# Substitutions in a nanobody against a DUF6974 protein

A helix-borne tryptophan, grouped with phenylalanines and leucines, marks this site on the target, a DUF6974 domain-containing protein from Alphaproteobacteria. Every structure and binding outcome here is a computer prediction rather than a measurement.

Target sequence: MDIKAILMTYNTFTFKTEAQMLLFKRIWEDNGTALFDKIKKKGCTRFCLNQIWNVKGTFKMSILFEYESPTSFKQCQNELENFTKNLMKELQAADPVIEASRNIVLQDLRV

Starting nanobody: ELQLVESGGGLVQAGGSLTVSCAASGFTMKRFYNGWSRQAPGKERELVAMIARGGTTKYADTVEGRFTISRDNAKNTLYLQMNSLKPEDTAMYYCVAHISFFDDHPEDNFDYWGQGTQVTVSG

Computed backbone of the complex, before any changes:
């Protein structure tokens, strides 16, 4: 039985200050729905913005994107690049250290 | 407003060394993937060196051991030190950048390119 692969990206963002983290959060509050409306048409199935809460003394967030396939992931890249270019000034002001991962989903159990 | 400006190209004898530079404006290089791509007349473009946002470097097999990519974050400048140069290294050398806050395909998707600087290796 073949495992049906879903591609998922999980990126963490570490900020020097709380103000920079809140700026990053605001960028997504202001722009995230419009981005998702575009990429869901190209096979992105989930966007999830998170604050990483349990690491004392840090300001960290994460973003999860889920895609129907590796093809869907590639089809969405143009819009993600445009998002970055259009918001470059604000994103650079938030100044995160980024750790990125691209994952093949091996097991996905839901209620 | 985003610019990549290469300099330092020229004519050099085989076996010699040369450093090319790339000054960036409009973005902070250390946040993104930066690299050097080259193209000889009639040939396909070749990514010769890349430096990731975390500082990890990667080289084409054709230049590994001879070329060194580095980045001076204070000057927002990318370098390529080229040693043991061969006539086959003759090409236009382009500074390239992938500007994304996402993990996409940086080796396949450099969206900003400089004008290039010519390196010619004689002998």
């Amino acid at each position: 039985m073949d495992i049906k692969a879903i591609l998922m990206t999980y990126n963490t963002f570490t900020f020097k200050t709380e103000a920079q983290m809140l700026l990053f959060k605001r960028i997504w509050e202001d722009n995230g729905t419009a981005l998702f409306d575009k990429i869901k048409k190209k096979g992105c199935t989930r966007f999830c913005l998170n604050q990483i809460w349990n690491v004392k003394g840090t300001f960290k967030m994460s973003i999860l994107f889920e895609y129907e396939s590796p093809t869907s992931f590639k089809q969405c890249q143009n819009e993600l690049e445009n998002f970055t270019k259009n918001l470059m000034k604000e994103l650079q002001a938030a100044d995160p250290v980024i750790e990125a991962s691209r994952n093949i989903v091996l097991q996905d159990l839901r209620v | 407003e985003l610019q990549l400006v290469e300099s330092g190209g020229g004519l050099v004898q085989a076996g010699g060394s040369l450093t090319v530079s790339c000054a960036a404006s409009g973005f902070t290089m250390k946040r993104f993937y930066n690299g050097w791509s080259r193209q000889a007349p009639g040939k396909e473009r070749e990514l010769v060196a890349m430096i990731a946002r975390g500082g990890t470097t990667k080289y084409a097999d054709t230049v590994e051991g001879r070329f060194t990519i580095s980045r001076d974050n204070a000057k927002n400048t990318l370098y390529l030190q080229m040693n043991s140069l061969k006539p086959e290294d003759t090409a236009m050398y382009y500074c390239v950048a992938h500007i994304s806050f996402f993990d996409d395909h940086p080796e396949d998707n450099f969206d900003y390119w400089g004008q290039g600087t010519q390196v010619t290796v004689s002998g």

Numbering runs sequentially along each chain and follows no antibody scheme. At the start, the binder's CDR3 loop sets Phe102 against target Trp28. Each variant is built on the template, the best design so far, and compared with it.

## Gly26 to Gln and Asp103 to Ile

Our model estimates that Gly26 to Gln with Asp103 to Ile diminishes binding. In the template, Gly26 grazes target Met88 and Gln92, while Asp103 forms a salt bridge with target Arg102. Isoleucine cannot pair charges, a possible cause, but the variant has no reliable pose to inspect.

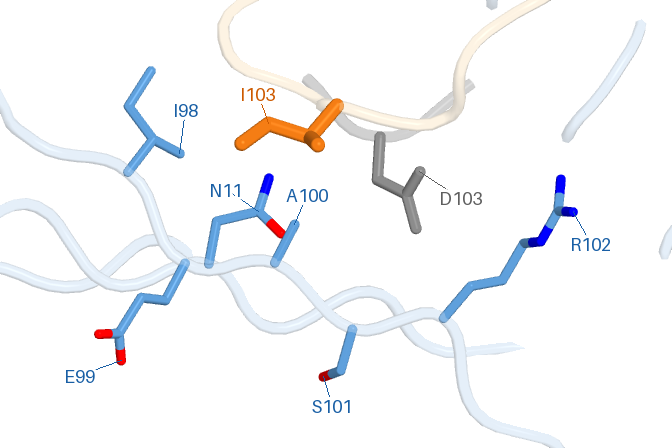
Asp103 to Ile, with the old side chain gray, the new one orange and target residues, including Arg102, blue. Here and below, any dashes link polar atoms that lie close in one sampled model; the text goes by what most predictions agree on, which may be fewer bonds.

## Ser100 to Gly and Asp104 to Leu

Binding is evaluated for Ser100 to Gly with Asp104 to Leu, which hurts it in the prediction. The original CDR3 residues only brush target Thr84 and Arg102, respectively. The variant cannot be placed confidently, and such light contacts do not explain the loss.

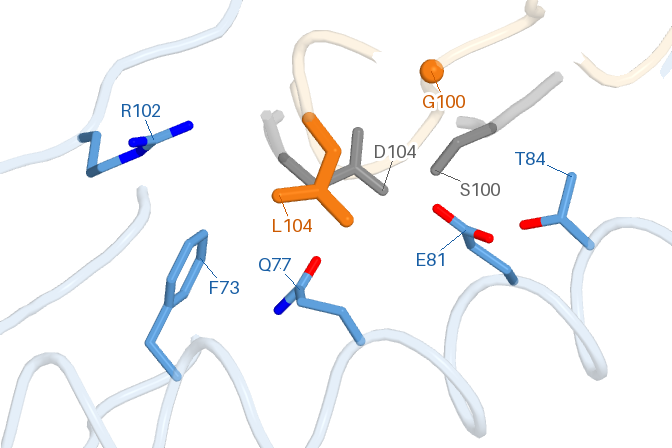
Asp104 to Leu and Ser100 to Gly, with target Glu81, Thr84 and Arg102.

## Phe27 to Met, Phe32 to Val and Ser100 to Gly

Following Phe27 to Met, Phe32 to Val and Ser100 to Gly, the complex shows impaired predicted binding. Binder Phe27 and Ser100 hardly reach the target, but Phe32 in CDR1 rests on target Met88. Valine may be too short to replace that ring, though the new pose is uncertain.

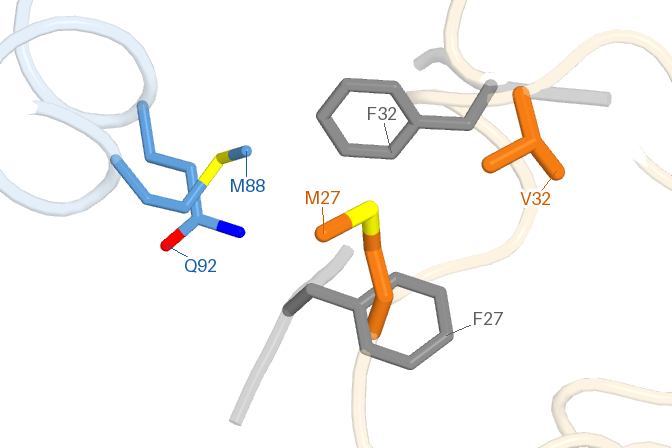
Phe27 to Met and Phe32 to Val, with target Met88 and Gln92.

## Ile99 to Tyr and Phe101 to Leu

Once Ile99 to Tyr and Phe101 to Leu are made, the modelled interaction is strengthened. In CDR3, Ile99 meets target Met88, whereas tyrosine also covers Thr84 and Leu91. Binder Phe101 lies against target Thr84, Leu91, Pro96 and Ile98; leucine keeps Leu91, reaches Phe13 and Phe24, and makes a backbone hydrogen bond to Asn11.

The pair may fit this largely nonpolar surface better, outweighing contacts lost by binder Thr28 and Tyr112. This variant becomes the template.

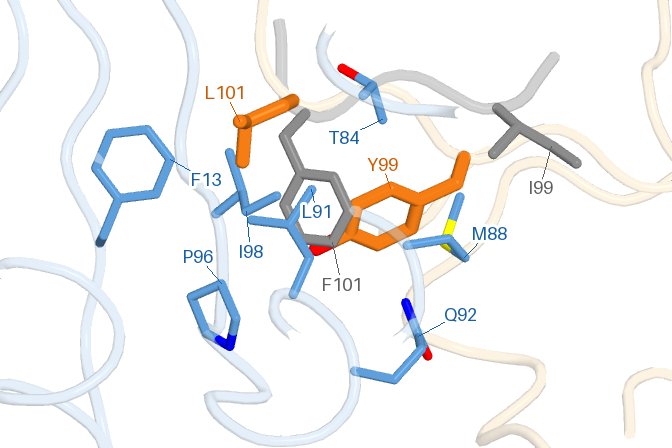
Phe101 to Leu and Ile99 to Tyr, with target Phe13, Thr84, Met88 and Leu91.

## Phe27 to Gln and His105 to Tyr

Benchmarked against the template, the variant with Phe27 to Gln and His105 to Tyr ranks lower for predicted binding. The old residues merely skim target Gln92 and Arg102, respectively. With no dependable new pose, the cause stays open.

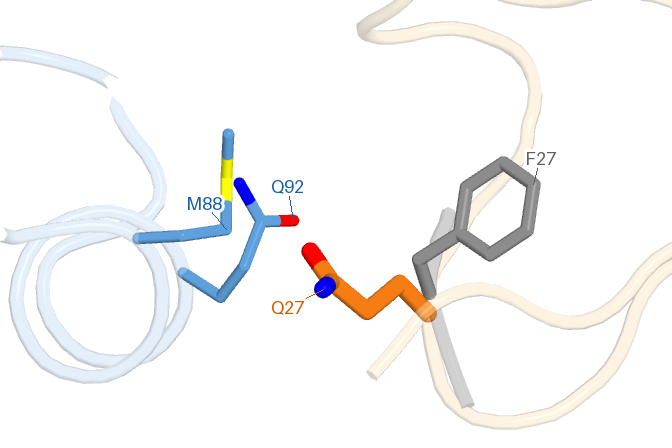
Phe27 to Gln, laid onto the earlier design's pose, with target Met88 and Gln92.

## His98 to Asn and Phe102 to Leu

All told, the variant with His98 to Asn and Phe102 to Leu is predicted to bind more weakly. Binder Phe102 nestles among target Trp28, Phe65, Leu80 and Phe83, while leucine retains only Phe65 and Leu80, suggesting that it underfills this aromatic pocket. Binder position 98 also loses a faint contact with target Glu81.

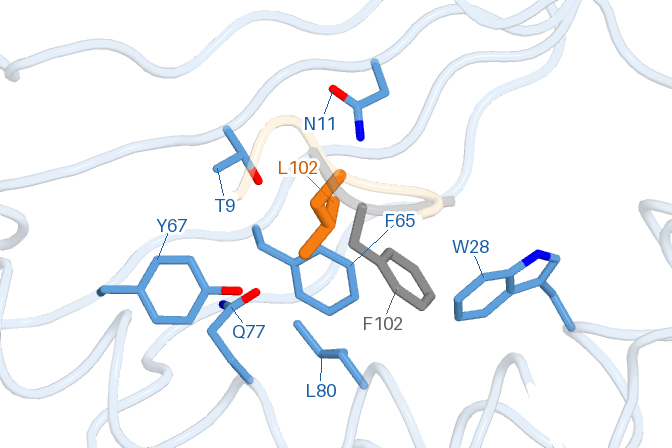
Phe102 to Leu, with target Trp28, Phe65 and Leu80.

## Arg31 to Trp and Asn109 to Asp

Our model estimates that Arg31 to Trp with Asn109 to Asp greatly diminishes binding. Binder Arg31, although near target Lys16, forms a salt bridge with target Asp95, and binder Asn109 hydrogen-bonds to target Glu81. No trustworthy pose emerges, but removing the bridge and putting an acid beside Glu81 could both be costly.

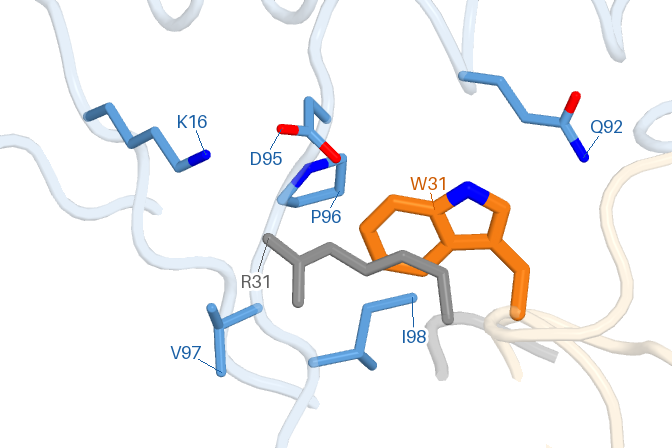
Arg31 to Trp, with target Lys16 and Asp95.

## Arg53 to Val, Leu101 to Trp and Asn109 to His

Binding is computed for Arg53 to Val, Leu101 to Trp and Asn109 to His, which together hurt it badly. In the template, Arg53 in CDR2 leans on target Ile98, and binder Asn109 bonds to target Glu81. Tryptophan may be too bulky for leucine's place among target Phe13, Phe24 and Leu91, though no firm pose confirms this.

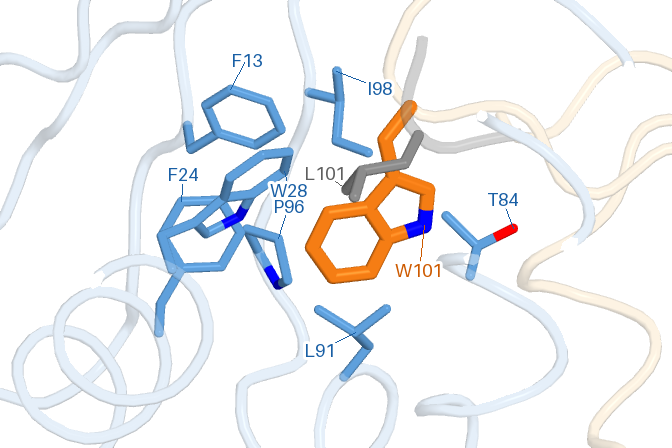
Leu101 to Trp, with target Phe13, Phe24 and Leu91.

## Arg31 to Leu, Arg53 to Leu and Phe102 to His

Following Arg31 to Leu, Arg53 to Leu and Phe102 to His, the complex shows severely impaired predicted binding. Its geometry is unresolved. Plausible costs include losing the charge that pairs with target Asp95, disturbing the packing at target Ile98, and offering polar histidine to a hydrophobic pocket.

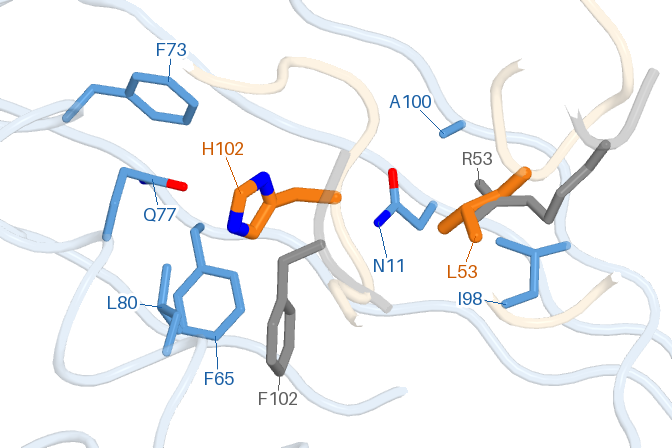
Phe102 to His and Arg53 to Leu, with target Phe65, Leu80 and Ile98.

## Phe32 to Tyr and Leu101 to Val

Once Phe32 to Tyr and Leu101 to Val are made, the modelled interaction is undermined. Tyrosine turns a glancing contact with target Gln92 into a hydrogen bond. Valine, however, meets target Leu91 and Ile98 while giving up Phe13, Phe24 and Asn11, so its shorter reach may outweigh that gain. Binder Asp111 also loses its packing against target Lys85.

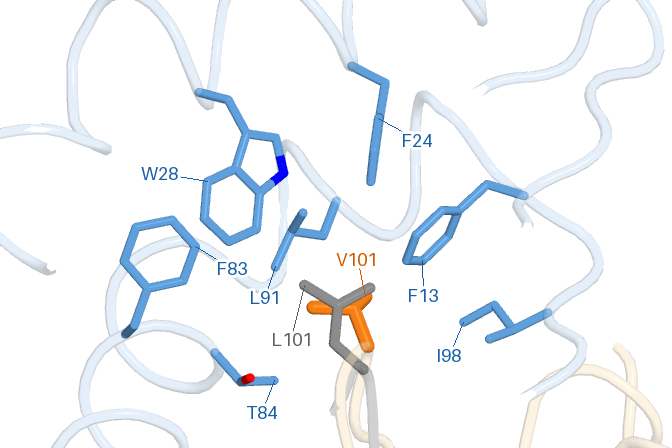
Leu101 to Val, with target Phe13, Phe24, Leu91 and Ile98.

## Ser100 to Gly and Asn109 to Lys

Benchmarked against the template, the variant with Ser100 to Gly and Asn109 to Lys ranks higher for predicted binding. Local contacts do not explain this: glycine, like serine, grazes target Ile98, and lysine drops the hydrogen bond to target Glu81 without finding a steady partner.

Elsewhere, binder Gly26, Phe32 and Tyr99 gain contacts with target Gln92, Met88 and Ile98, respectively, while salt bridges to target Arg102 and Lys85 disappear. The loops may be resettling. Both substitutions enter the template, although Gly100 also appears in earlier losing combinations.

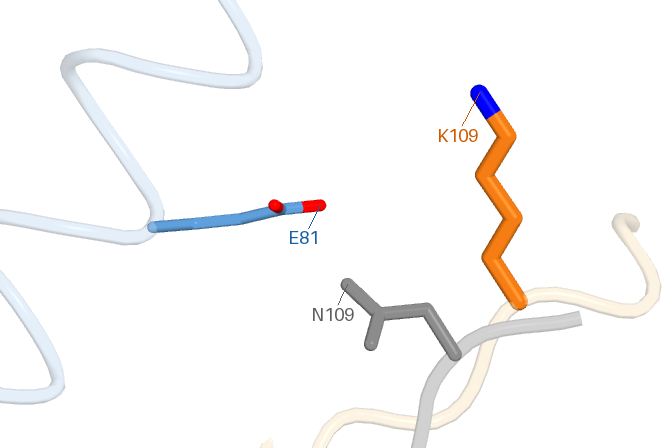
Asn109 to Lys, with target Glu81.

## Arg53 to Tyr and Leu101 to Asp

All told, the variant with Arg53 to Tyr and Leu101 to Asp is expected to bind far more weakly. Template Arg53 lies against target Ile98 and hydrogen-bonds to its backbone, while binder Leu101 sits among target Phe13, Phe24, Phe83 and Leu91. Burying a charge there is probably expensive, although the variant has no convincing pose.

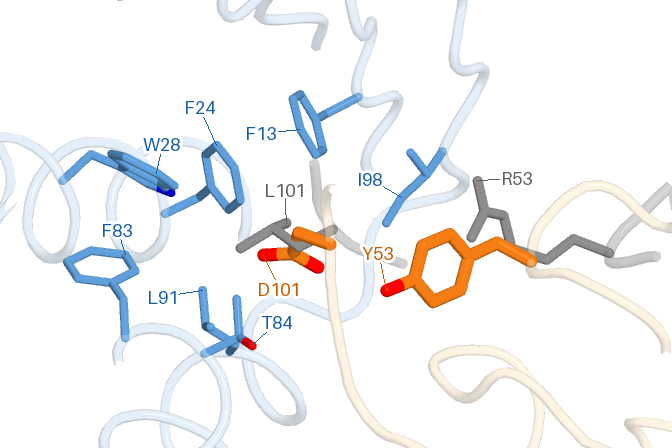
Leu101 to Asp and Arg53 to Tyr, with target Phe13, Phe24, Leu91 and Ile98.

## Asn34 to Met and Thr56 to Ser

Our model estimates that Asn34 to Met with Thr56 to Ser leaves binding about the same. Neither position, in CDR1 and CDR2 respectively, steadily touches the target before or after. The template stays as it is.

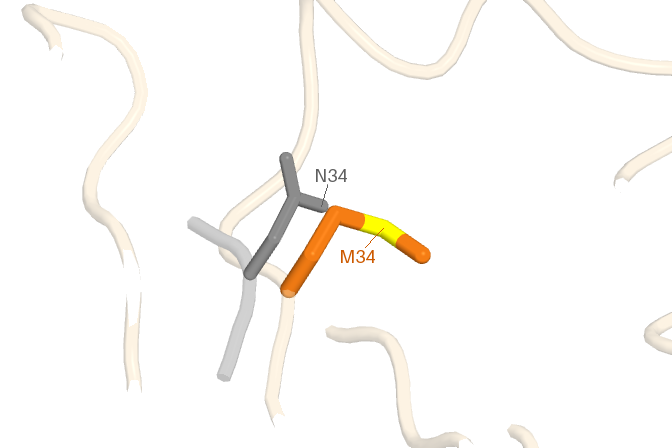
Asn34 to Met, with no target residue close enough to draw.

## Arg53 to Glu, Tyr99 to Phe and Glu107 to Ser

Binding is computed for Arg53 to Glu, Tyr99 to Phe and Glu107 to Ser, which together hurt it. Phenylalanine keeps tyrosine's packing partners, and binder position 107 has no steady contact either way. Glutamate loses arginine's packing and hydrogen bond at target Ile98, making it the likeliest cause, though it is not tested alone.

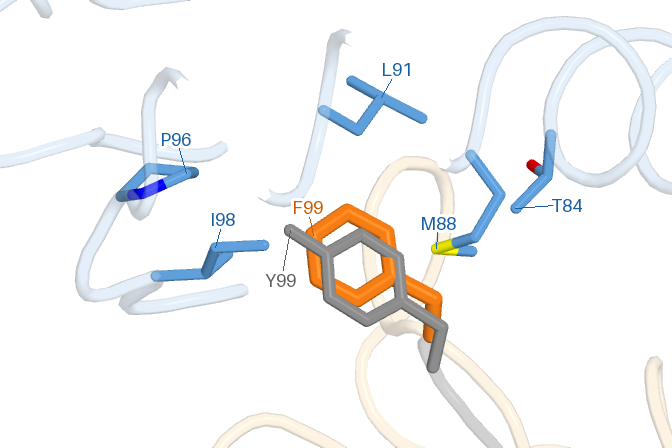
Tyr99 to Phe, with target Thr84, Met88, Leu91 and Ile98.

## Phe32 to Trp, Tyr33 to Phe and Ala52 to Leu

Following Phe32 to Trp, Tyr33 to Phe and Ala52 to Leu, the complex shows improved predicted binding. Tryptophan, a broader ring with a hydrogen-bond donor, keeps target Met88 and adds packing and a hydrogen bond at Gln92. Binder positions 33 and 52 make no steady contact but might help shape the loops.

Binder Glu107 and Lys109 now engage target Arg102 and Gln77, respectively, while binder Gly26 and Leu101 lose backbone hydrogen bonds. All three substitutions join the template.

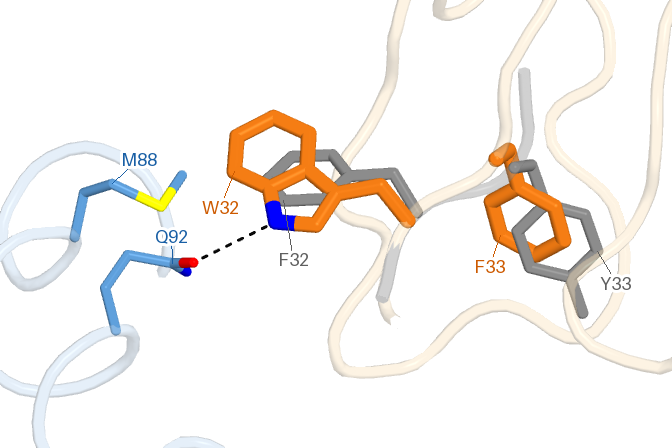
Phe32 to Trp and Tyr33 to Phe, with target Met88 and Gln92.

## Trp32 to Phe, Tyr99 to Leu and Leu101 to Phe

Once Trp32 to Phe, Tyr99 to Leu and Leu101 to Phe are made, the modelled interaction is sharply undermined. Binder position 32 loses target Met88 and the hydrogen bond to Gln92, and position 99 loses target Leu91 and Ile98. Binder Phe101 adds target Asn11, Phe24, Pro96 and Ile98, but these gains apparently cannot compensate.

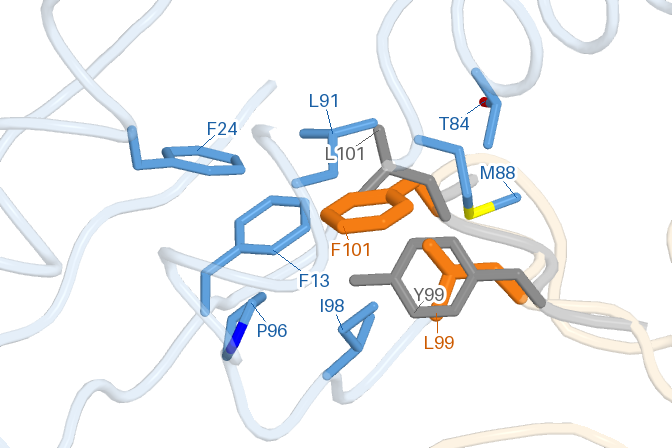
Leu101 to Phe and Tyr99 to Leu, with target Phe13, Phe24, Met88 and Leu91.

## Met29 to Val, Asp104 to Ser and Asp108 to Gly

Benchmarked against the template, the variant with Met29 to Val, Asp104 to Ser and Asp108 to Gly ranks lower for predicted binding. Serine stays against target Ala100 but loses aspartate's salt bridge to Arg102. Binder positions 29 and 108 have no steady partners either way, yet binder Trp32 lets go of target Gln92. Either loss could matter.

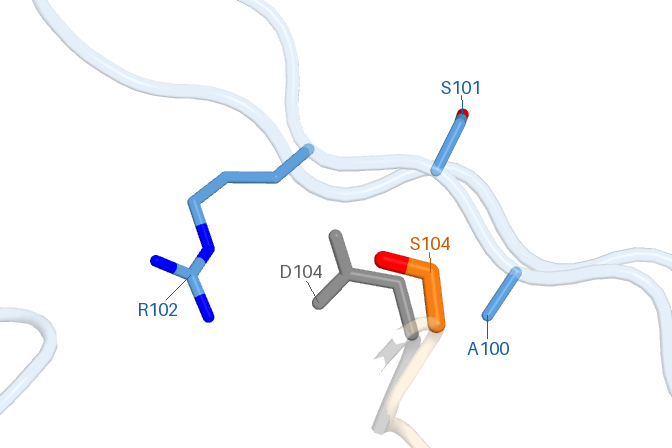
Asp104 to Ser, with target Ala100, Ser101 and Arg102.

## What this target wants from a binder

The best design carries Phe32 to Trp, Tyr33 to Phe, Ala52 to Leu, Ile99 to Tyr, Ser100 to Gly, Phe101 to Leu and Asn109 to Lys. Its predicted binding is far better than the starting nanobody's, and its interface is confidently modelled.

Final sequence: ELQLVESGGGLVQAGGSLTVSCAASGFTMKRWFNGWSRQAPGKERELVAMILRGGTTKYADTVEGRFTISRDNAKNTLYLQMNSLKPEDTAMYYCVAHYGLFDDHPEDKFDYWGQGTQVTVSG

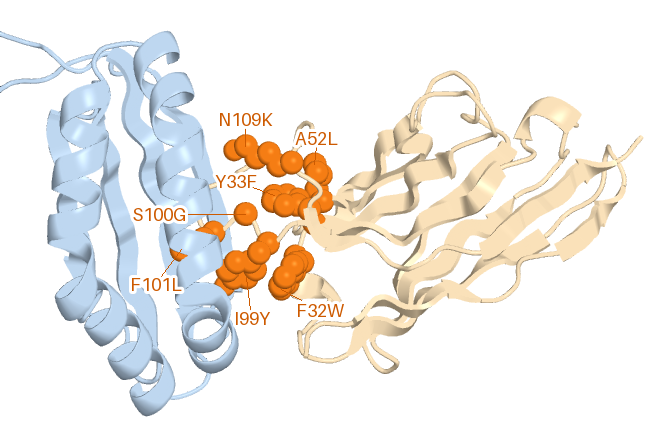
The final complex, with the target pale blue, the binder pale orange and side chains that differ from the start as orange spheres.

The predictions favor a hydrophobic CDR3 core: Phe102 in the target's Trp28 pocket, Leu101 against target Phe13 and Leu91, and Tyr99 across target Thr84, Met88, Leu91 and Ile98. In CDR1, they favor Trp32, which combines packing with a hydrogen bond to target Gln92.

Around that core, they favor Arg53 against target Ile98, along with complementary charges. Binder Arg31 pairs with target Asp95, binder Asp104 and Glu107 with target Arg102, binder Lys109 with target Glu81, and binder Asp111 with target Lys85.

Because the substitutions come in groups, each residue's share remains an inference. Within that limit, the predictions argue against a smaller or polar side chain at binder position 102, a short, charged or very bulky one at 101, an aliphatic one at 32 or 99, and the removal of Arg31, Arg53 or Asp104.